# Designing a minibinder against a bacterial plasmid stabilization protein

An arginine on a loop marks the binding site of this bacterial plasmid stabilization protein, placing a positive charge beside a patch of leucine, phenylalanine and proline side chains.

Target sequence: MRYEFHPEAEQEFVEAAAYYERNVRGLGERFGSEVRHAIERLLEYPELGSPIDADLRRLLLTRFPYFLIYSFTADLLRVVAVAHARRRPGYWRTRVNR

The binder has 90 residues and meets the target through its first and second helices.

Starting design: MKKKKKKMIIKIIKEIIKEVAKEYQKLLMINKGDPKIQEFVDELEDLFIKLFDLLLKLEAGEDDEDDEEIFEDLVDEAEELFEEIAEYLN

Here is the predicted structure of the unmutated complex.
Amino acid sequence: MRYEFHPEAEQEFVEAAAYYERNVRGLGERFGSEVRHAIERLLEYPELGSPIDADLRRLLLTRFPYFLIYSFTADLLRVVAVAHARRRPGYWRTRVNR
Amino acid sequence: MKKKKKKMIIKIIKEIIKEVAKEYQKLLMINKGDPKIQEFVDELEDLFIKLFDLLLKLEAGEDDEDDEEIFEDLVDEAEELFEEIAEYLN
């Protein structure tokens, strides 16, 4: 199984990592490692995250208040959002058909 | 709140966050579509977010006199949730 980011999810990932790095040196790198580790788990266990709307699932990053919002097929894991937990639920729905 | 007490509360919150994260990951791995386990997962997510919000507030020095009570309520919530989970899995 391969994985990819929706472009807006990739932007969210980069912005969050930059935010943490500005606050504490090295914290952005830790955020990035946590995201990659979570993706590795999802590639092995794609049904691990809690189901939400349609074919989407969420997984909490347990060291940061972020969810990975994702979908998958037999061949592809797609990260739809790297969402701060306090953002409006469902804001990423416009990304599903793009 | 006093500096020494705040430092102790921050330490306790960090420990509870680790236990909540550990329980969350455990329940995700054993969840085979049981709606009760899914309910616990959702509650652990919510509890994690509340604890993390309080932790950040305390570390930023933005705490107020109500936050000690909020801390105590979150500790009680965590203890009750862990007990419920343990009983259900037993």
């Amino acid at each position: 199984m391969r994985y990819e980011f929706h472009p807006e999810a990739e932007q969210e990932f980069v912005e969050a990592a930059a935010y943490y790095e500005r606050n504490v040196r090295g914290l952005g790198e830790r955020f990035g490692s946590e995201v990659r580790h979570a993706i590795e788990r999802l590639l092995e266990y794609p049904e691990l995250g809690s189901p939400i709307d349609a074919d989407l699932r969420r997984l909490l990053l347990t060291r940061f208040p972020y969810f990975l919002i994702y979908s998958f097929t037999a061949d592809l894991l797609r990260v739809v959002a790297v969402a701060h937990a306090r953002r409006r639920p469902g804001y990423w729905r416009t990304r599903v058909n793009r | 709140m006093k500096k020494k007490k705040k430092k102790m509360i921050i330490k306790i919150i960090k420990e509870i966050i680790k236990e909540v994260a550990k329980e969350y990951q455990k329940l995700l791995m054993i969840n085979k579509g049981d709606p009760k386990i899914q309910e616990f997962v959702d509650e652990l997510e919510d509890l994690f977010i509340k604890l993390f919000d309080l932790l950040l507030k305390l570390e930023a020095g933005e705490d107020d006199e109500d936050d000690e009570e909020i801390f105590e309520d979150l500790v009680d919530e965590a203890e009750e949730l862990f007990e419920e989970i343990a009983e259900y899995l037993n």

Every structure described here, and every gain, loss or lack of change, is computed rather than measured. Each variant is made from the best design so far and compared with it.

## Q38G

What happens when glycine replaces Q38 in the binder's second helix?

The variant is much less likely to bind, by the model, and is dropped. Q38 hydrogen-bonds to target S50, whereas glycine makes no lasting contact, and the salt bridge from binder D42 to target R58 also disappears. Glycine's flexibility may add to the damage by loosening the helix.

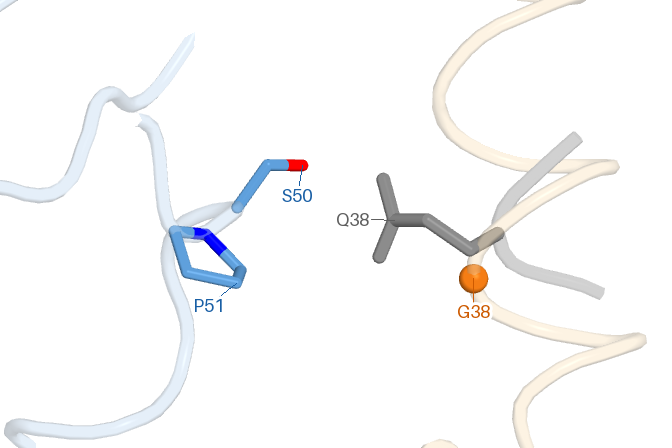
Q38G is shown with the old side chain in gray, the new residue in orange, and target S50 and P51 in blue. Here and below, any dashes link polar atoms that lie close in one sampled model; some don't hold up in repeat predictions, and the text doesn't count them.

## D53N

How does D53N, an exchange of acid for amide in the second helix, fare?

It is predicted to be strongly deleterious, so D53 stays. Asparagine still rests against target R86 but cannot form aspartate's salt bridge, and new packing of binder Q25 on target T62 does not compensate. Since aspartate and asparagine are similar in size, charge is probably what matters.

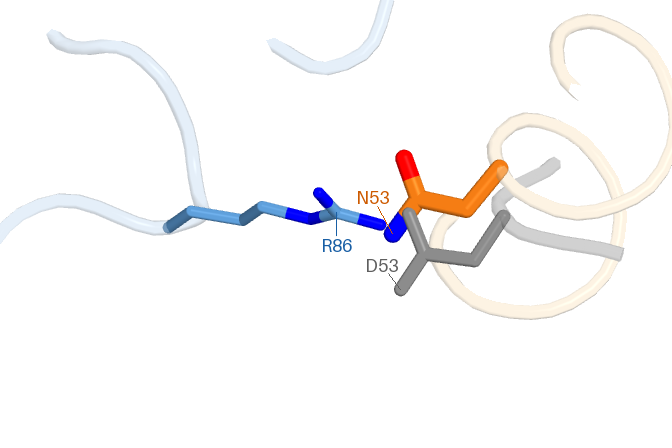
D53N is shown with target R86.

## Q38F+I49T

What follows from Q38F+I49T, both in the second helix?

By the model, this variant is less likely to bind, and it is set aside. F38 lies against target S50 and P51 but lacks glutamine's hydrogen bond. Where I49 touches target F67, A85 and R86, the more polar threonine reaches only A85. Either edit could be responsible.

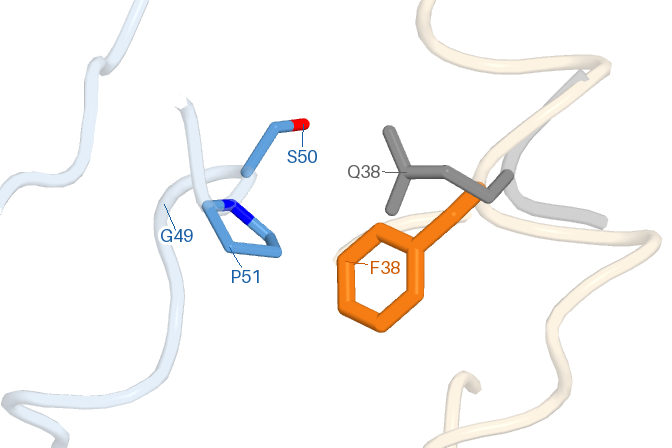
Q38F appears with target G49, S50 and P51.

## I49E+F52I

How does the second helix respond to I49E+F52I?

The pair is predicted to be highly deleterious and is discarded. Beforehand, binder I49 sits against target F67, A85 and R86, and binder F52 against target P65. The variant cannot be placed reliably, so its contacts are unknown. Burying a charge and removing an aromatic ring are both plausible costs.

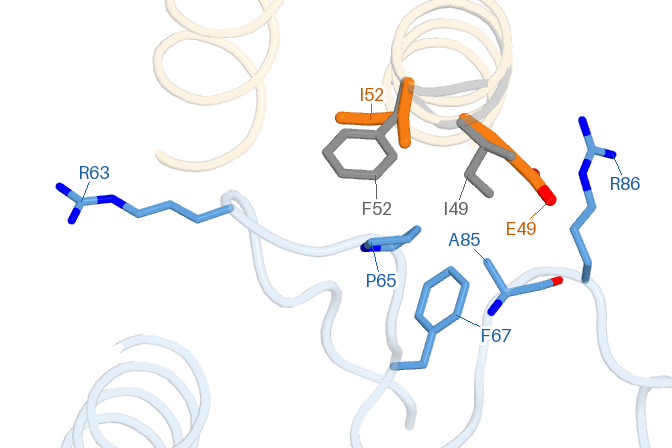
I49E+F52I is laid onto the earlier design's pose, with target R63, P65, F67, A85 and R86.

## I9A+K50D

What is the effect of I9A+K50D, in the first and second helices respectively?

The variant is more likely to bind, by the model, and becomes the best design so far. Neither position holds a steady contact with the target before or after, so the contacts do not explain the gain. Both edits are carried forward.

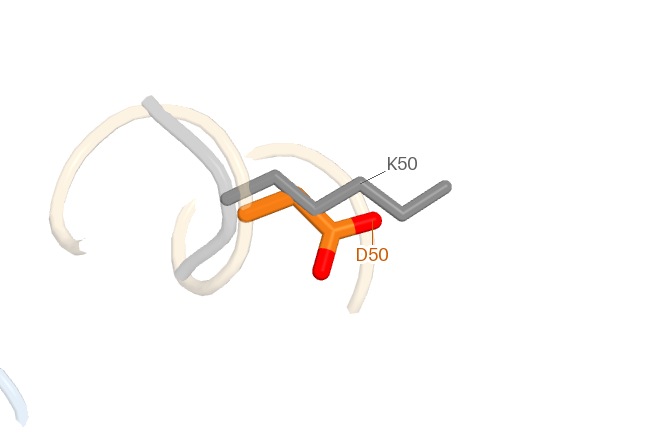
K50D is shown with no target residue close enough to draw.

## E45D+D53N

What comes of changing two acidic residues in the second helix with E45D+D53N?

The predicted effect is strongly deleterious, and neither edit is kept. Binder E45 normally pairs with target R58 and leans on target F67, while binder D53 pairs with target R86. No dependable arrangement of the new complex emerges. Aspartate may be too short at position 45, but D53N was already costly alone and could account for the result.

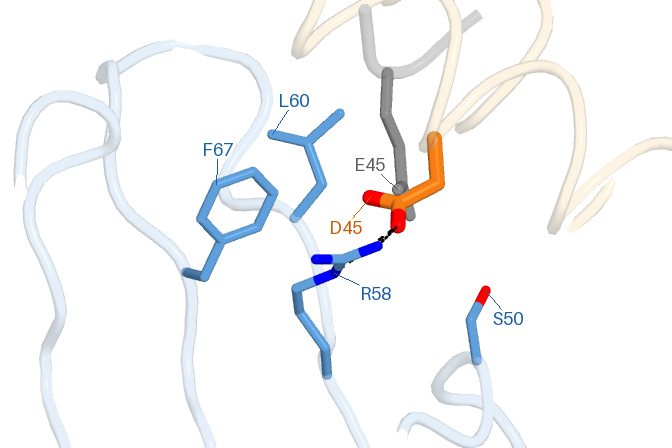
E45D is drawn with target S50, R58, L60 and F67.

## A21K

What does a lysine in place of A21 do in the first helix?

It makes the design far less likely to bind, by the model, so alanine remains. Both residues touch target T62, but lysine brings a positive charge close to target R63, and binder Q25 loses its hydrogen bond to target T62. Repulsion, perhaps with crowding, is the likely cause.

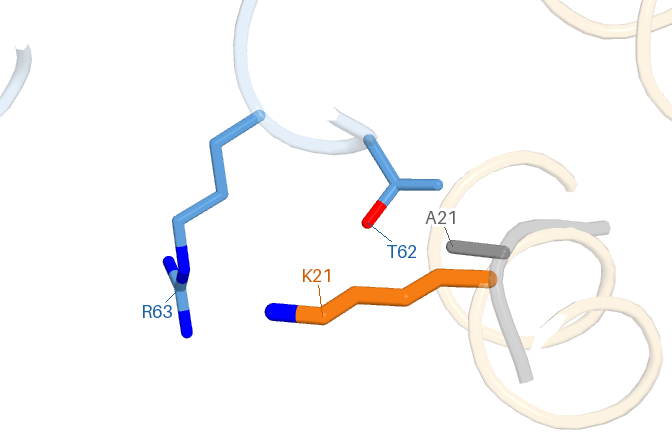
A21K appears with target T62 and R63.

## Q25I

How does Q25I, a polar-to-nonpolar edit in the first helix, turn out?

It is predicted to be beneficial and joins the best design so far. Glutamine's hydrogen bond to target T62 gives way to isoleucine packing against target R41 and T62. Binder M29 also gains contact with target L48, and binder F48 with target R63. Nonpolar contact with the carbon atoms of these side chains seems to outweigh the lost hydrogen bond.

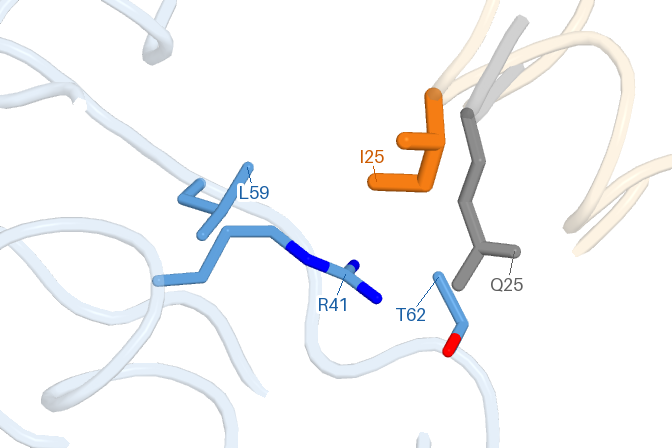
Q25I is shown with target R41, L59 and T62.

## I49D

What if aspartate replaces I49 in the second helix?

By the model, binding becomes much less likely, and the edit is rejected. Isoleucine nestles against target F67, A85 and R86, whereas the variant has no trustworthy position on the target. Despite the nearby arginine, this spot appears too nonpolar for an acid, which also fits I49E+F52I.

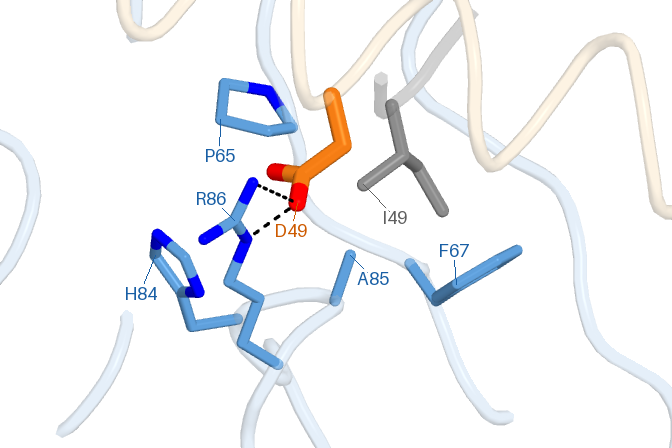
I49D is drawn with target P65, F67, H84, A85 and R86.

## Q38M+V41L

Where does Q38M+V41L, in the second helix, leave the design?

The pair is predicted to be markedly deleterious and is not retained. M38 only grazes target S50 and P51, without glutamine's hydrogen bond, and position 41 only brushes target S50 as either valine or leucine. The first helix also loses some packing on target Y45, L59 and T62. Every replacement of Q38 accompanies a setback, suggesting that its hydrogen bond matters, though V41L may contribute here.

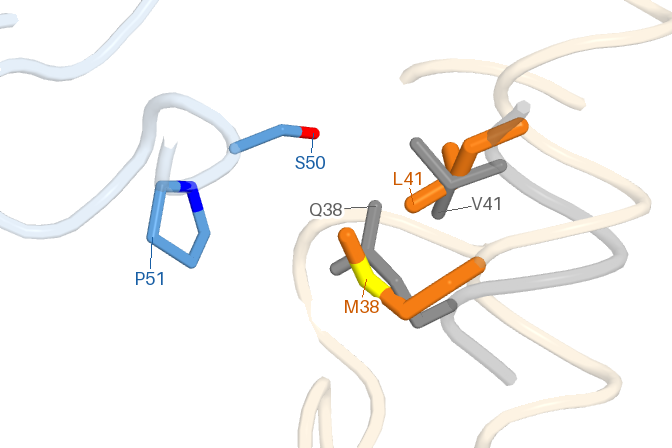
Q38M+V41L appears with target S50 and P51.

## K4R

What does K4R do near the start of the first helix?

The edit is predicted to be neutral and is not carried forward. Neither lysine nor arginine engages the target from here, and the positive charge is preserved, so the interface presumably sees little difference.

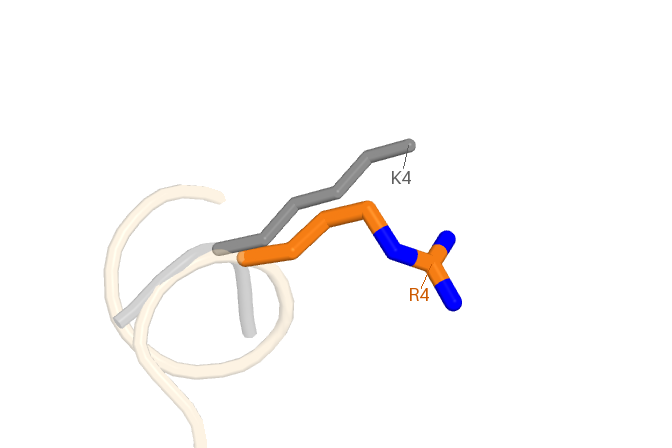
K4R is shown with no target residue near enough to include.

## I49F

How does an aromatic ring fare in the second helix with I49F?

The variant is far less likely to bind, by the model, and is dropped. Phenylalanine keeps contact with target F67 and A85 and adds L60 and P65, but leaves R86. Meanwhile, binder F48 parts from target R63, and binder F52 from target F64. The larger ring may gain its own contacts by displacing its neighbours.

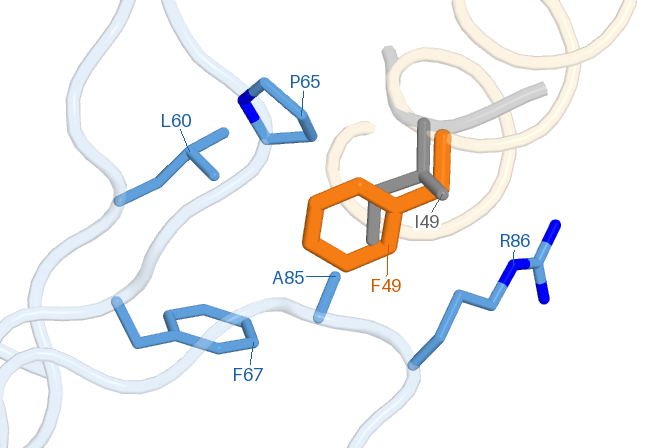
I49F is drawn with target L60, P65, F67, A85 and R86.

## F48R+F52Y

What results when F48R+F52Y replaces two phenylalanines in the second helix?

A strongly deleterious effect is predicted, so both phenylalanines stay. Binder R48 hydrogen-bonds to the backbone of target L60, L61 and T62, but gives up the ring's packing on target R63 and F64. Binder Y52 keeps target F64 and P65 and adds R63, while binder I25 loses target T62. The new hydrogen bonds may not repay the cost of burying polar groups, although the edits cannot be judged separately.

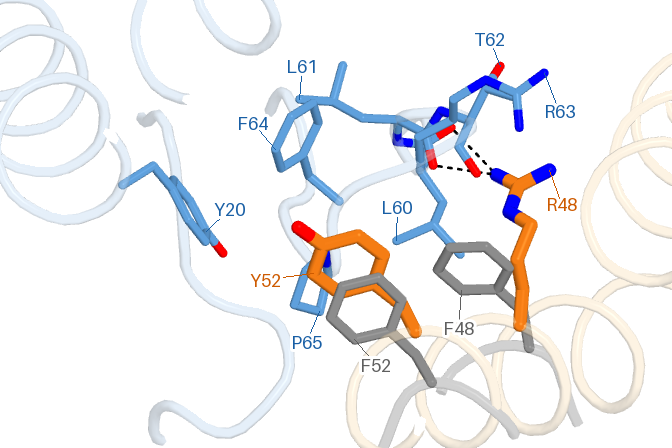
F48R+F52Y is shown with target Y20 and L60 through P65.

## E69Q

What happens when E69Q removes a charge from the third helix?

By the model, the variant is about as likely to bind as before, and the best design so far is unchanged. Neither glutamate nor glutamine has a stable target contact here, which probably explains the indifference.

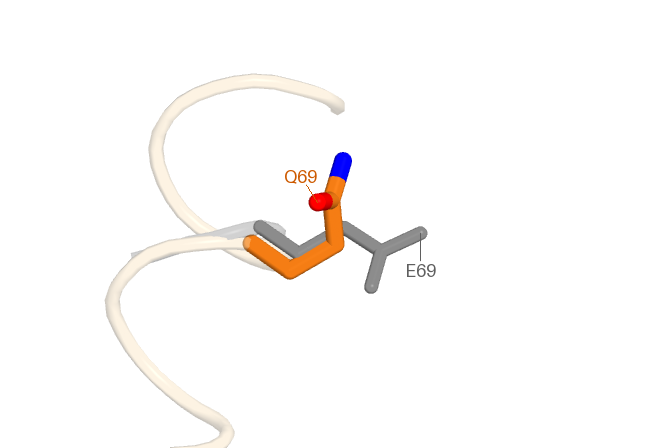
E69Q appears with no target residue within drawing range.

## I17M+I49V

How does I17M+I49V, spanning the first and second helices, compare?

It is predicted to be beneficial, and both edits enter the best design so far. Position 17 makes no persistent target contact either way. V49 keeps target A85 and R86 and exchanges F67 for P65, while binder F52 now reaches target Y20. A smaller nonpolar residue may let the helix settle more closely, but no variant separates that effect from I17M.

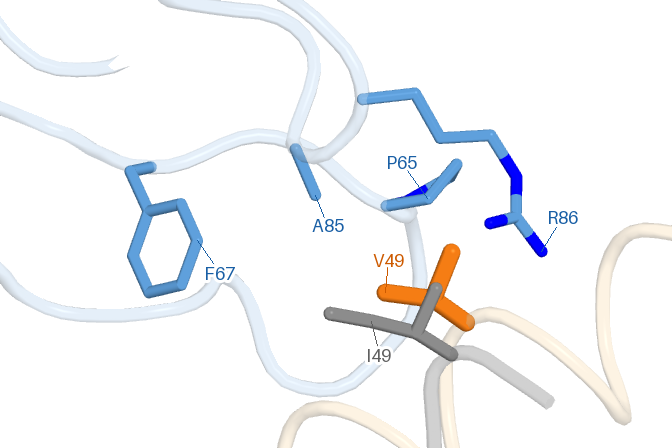
I49V is drawn with target P65, F67, A85 and R86.

## L28P+F48I

What is the outcome of L28P+F48I, with one edit in each interface helix?

The design becomes much less likely to bind, by the model, and the pair is discarded. Like leucine, P28 touches target L48, but proline tends to distort helices. Binder I48 holds target L60 and T62 yet misses R63 and F64, which phenylalanine reaches. Binder I25 loses target T62 and binder V49 loses target R86. A new salt bridge from binder K32 to target E47 does not offset the harm, which could come from either edit.

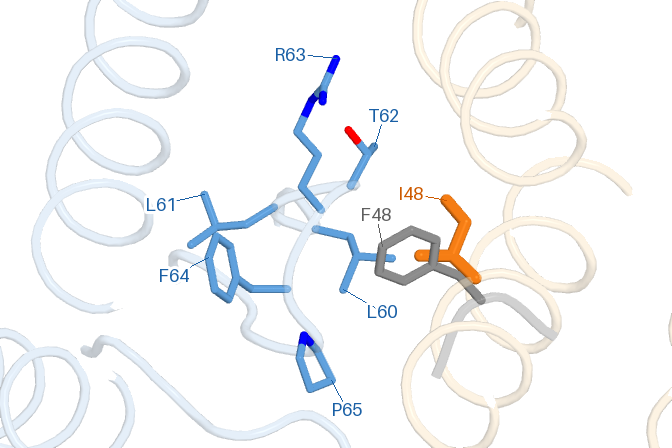
F48I is shown with target L60 through P65.

## K6R+E19R

What do the arginines of K6R+E19R bring to the first helix?

Their predicted effect is neutral, and they are not adopted. Neither position is in steady contact with the target before or after, which may be why even the charge reversal at position 19 is tolerated.

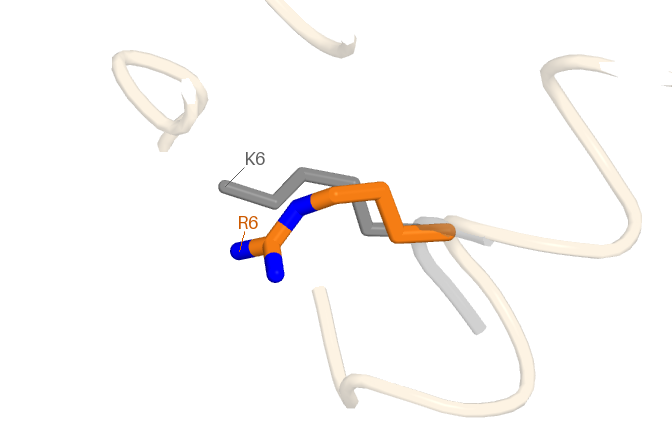
K6R is shown without target residues, as none lies close enough.

## A21G+E59K

What changes with A21G+E59K, in the first and second helices?

The likelihood of binding stays about the same, by the model, and the best design so far stands. Glycine only skims target T62, where alanine packs, but binder Y24 gains contact with that threonine and may compensate. Position 59 has no regular target partner with either charge.

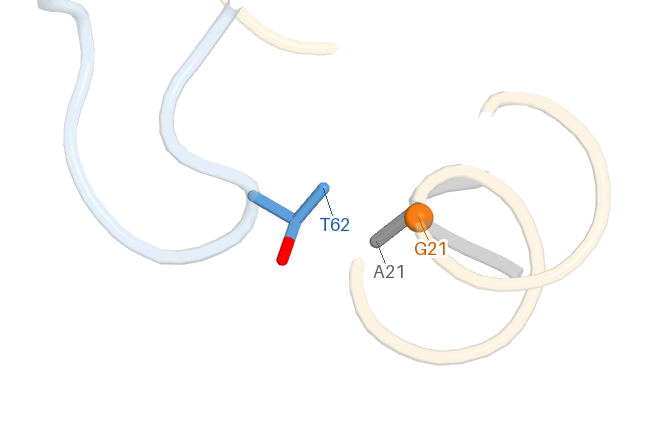
A21G appears with target T62.

## The resulting design

The overall best design carries I9A+I17M+Q25I+I49V+K50D and is far more likely to bind than the starting design, by the model.

Final sequence: MKKKKKKMAIKIIKEIMKEVAKEYIKLLMINKGDPKIQEFVDELEDLFVDLFDLLLKLEAGEDDEDDEEIFEDLVDEAEELFEEIAEYLN

Its interface is predicted with confidence. In this complex, binder D50 joins D53 in salt bridging to target R86, a contact not seen when K50D first appears.

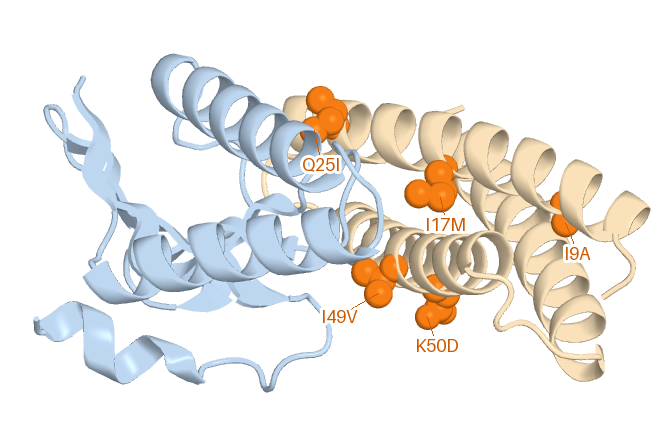
The whole final complex shows the target in pale blue and the binder in pale orange, with side chains that differ from the start as orange spheres.

## What this target wants from a binder

The predictions favor a nonpolar centre on the binder's second helix. Phenylalanines at 48 and 52 together cover target Y20, L60 and the loop from T62 to P65, though they are only ever replaced in paired edits. Binder position 49 suits a compact, branched hydrophobic residue such as valine or isoleucine.

Around that centre, they favor acids facing the target's arginines: binder D42 and E45 for target R58, and binder D53, possibly helped by D50, for target R86. Glutamine at binder position 38 supplies a hydrogen bond to target S50.

On the first helix, they favor a small residue at 21 and isoleucine at 25, both beside target T62. Binder Y24, which is never edited, packs against target L59 and L60 and hydrogen-bonds to the latter's backbone, while binder L28 and M29 cover target L48.

The predictions argue against an acid or a bulky ring at binder position 49, a positive charge at 21, and the loss of Q38's hydrogen bond or D53's charge. On the weaker evidence of paired edits, they also discourage replacing the phenylalanines at 48 and 52 or putting proline at 28.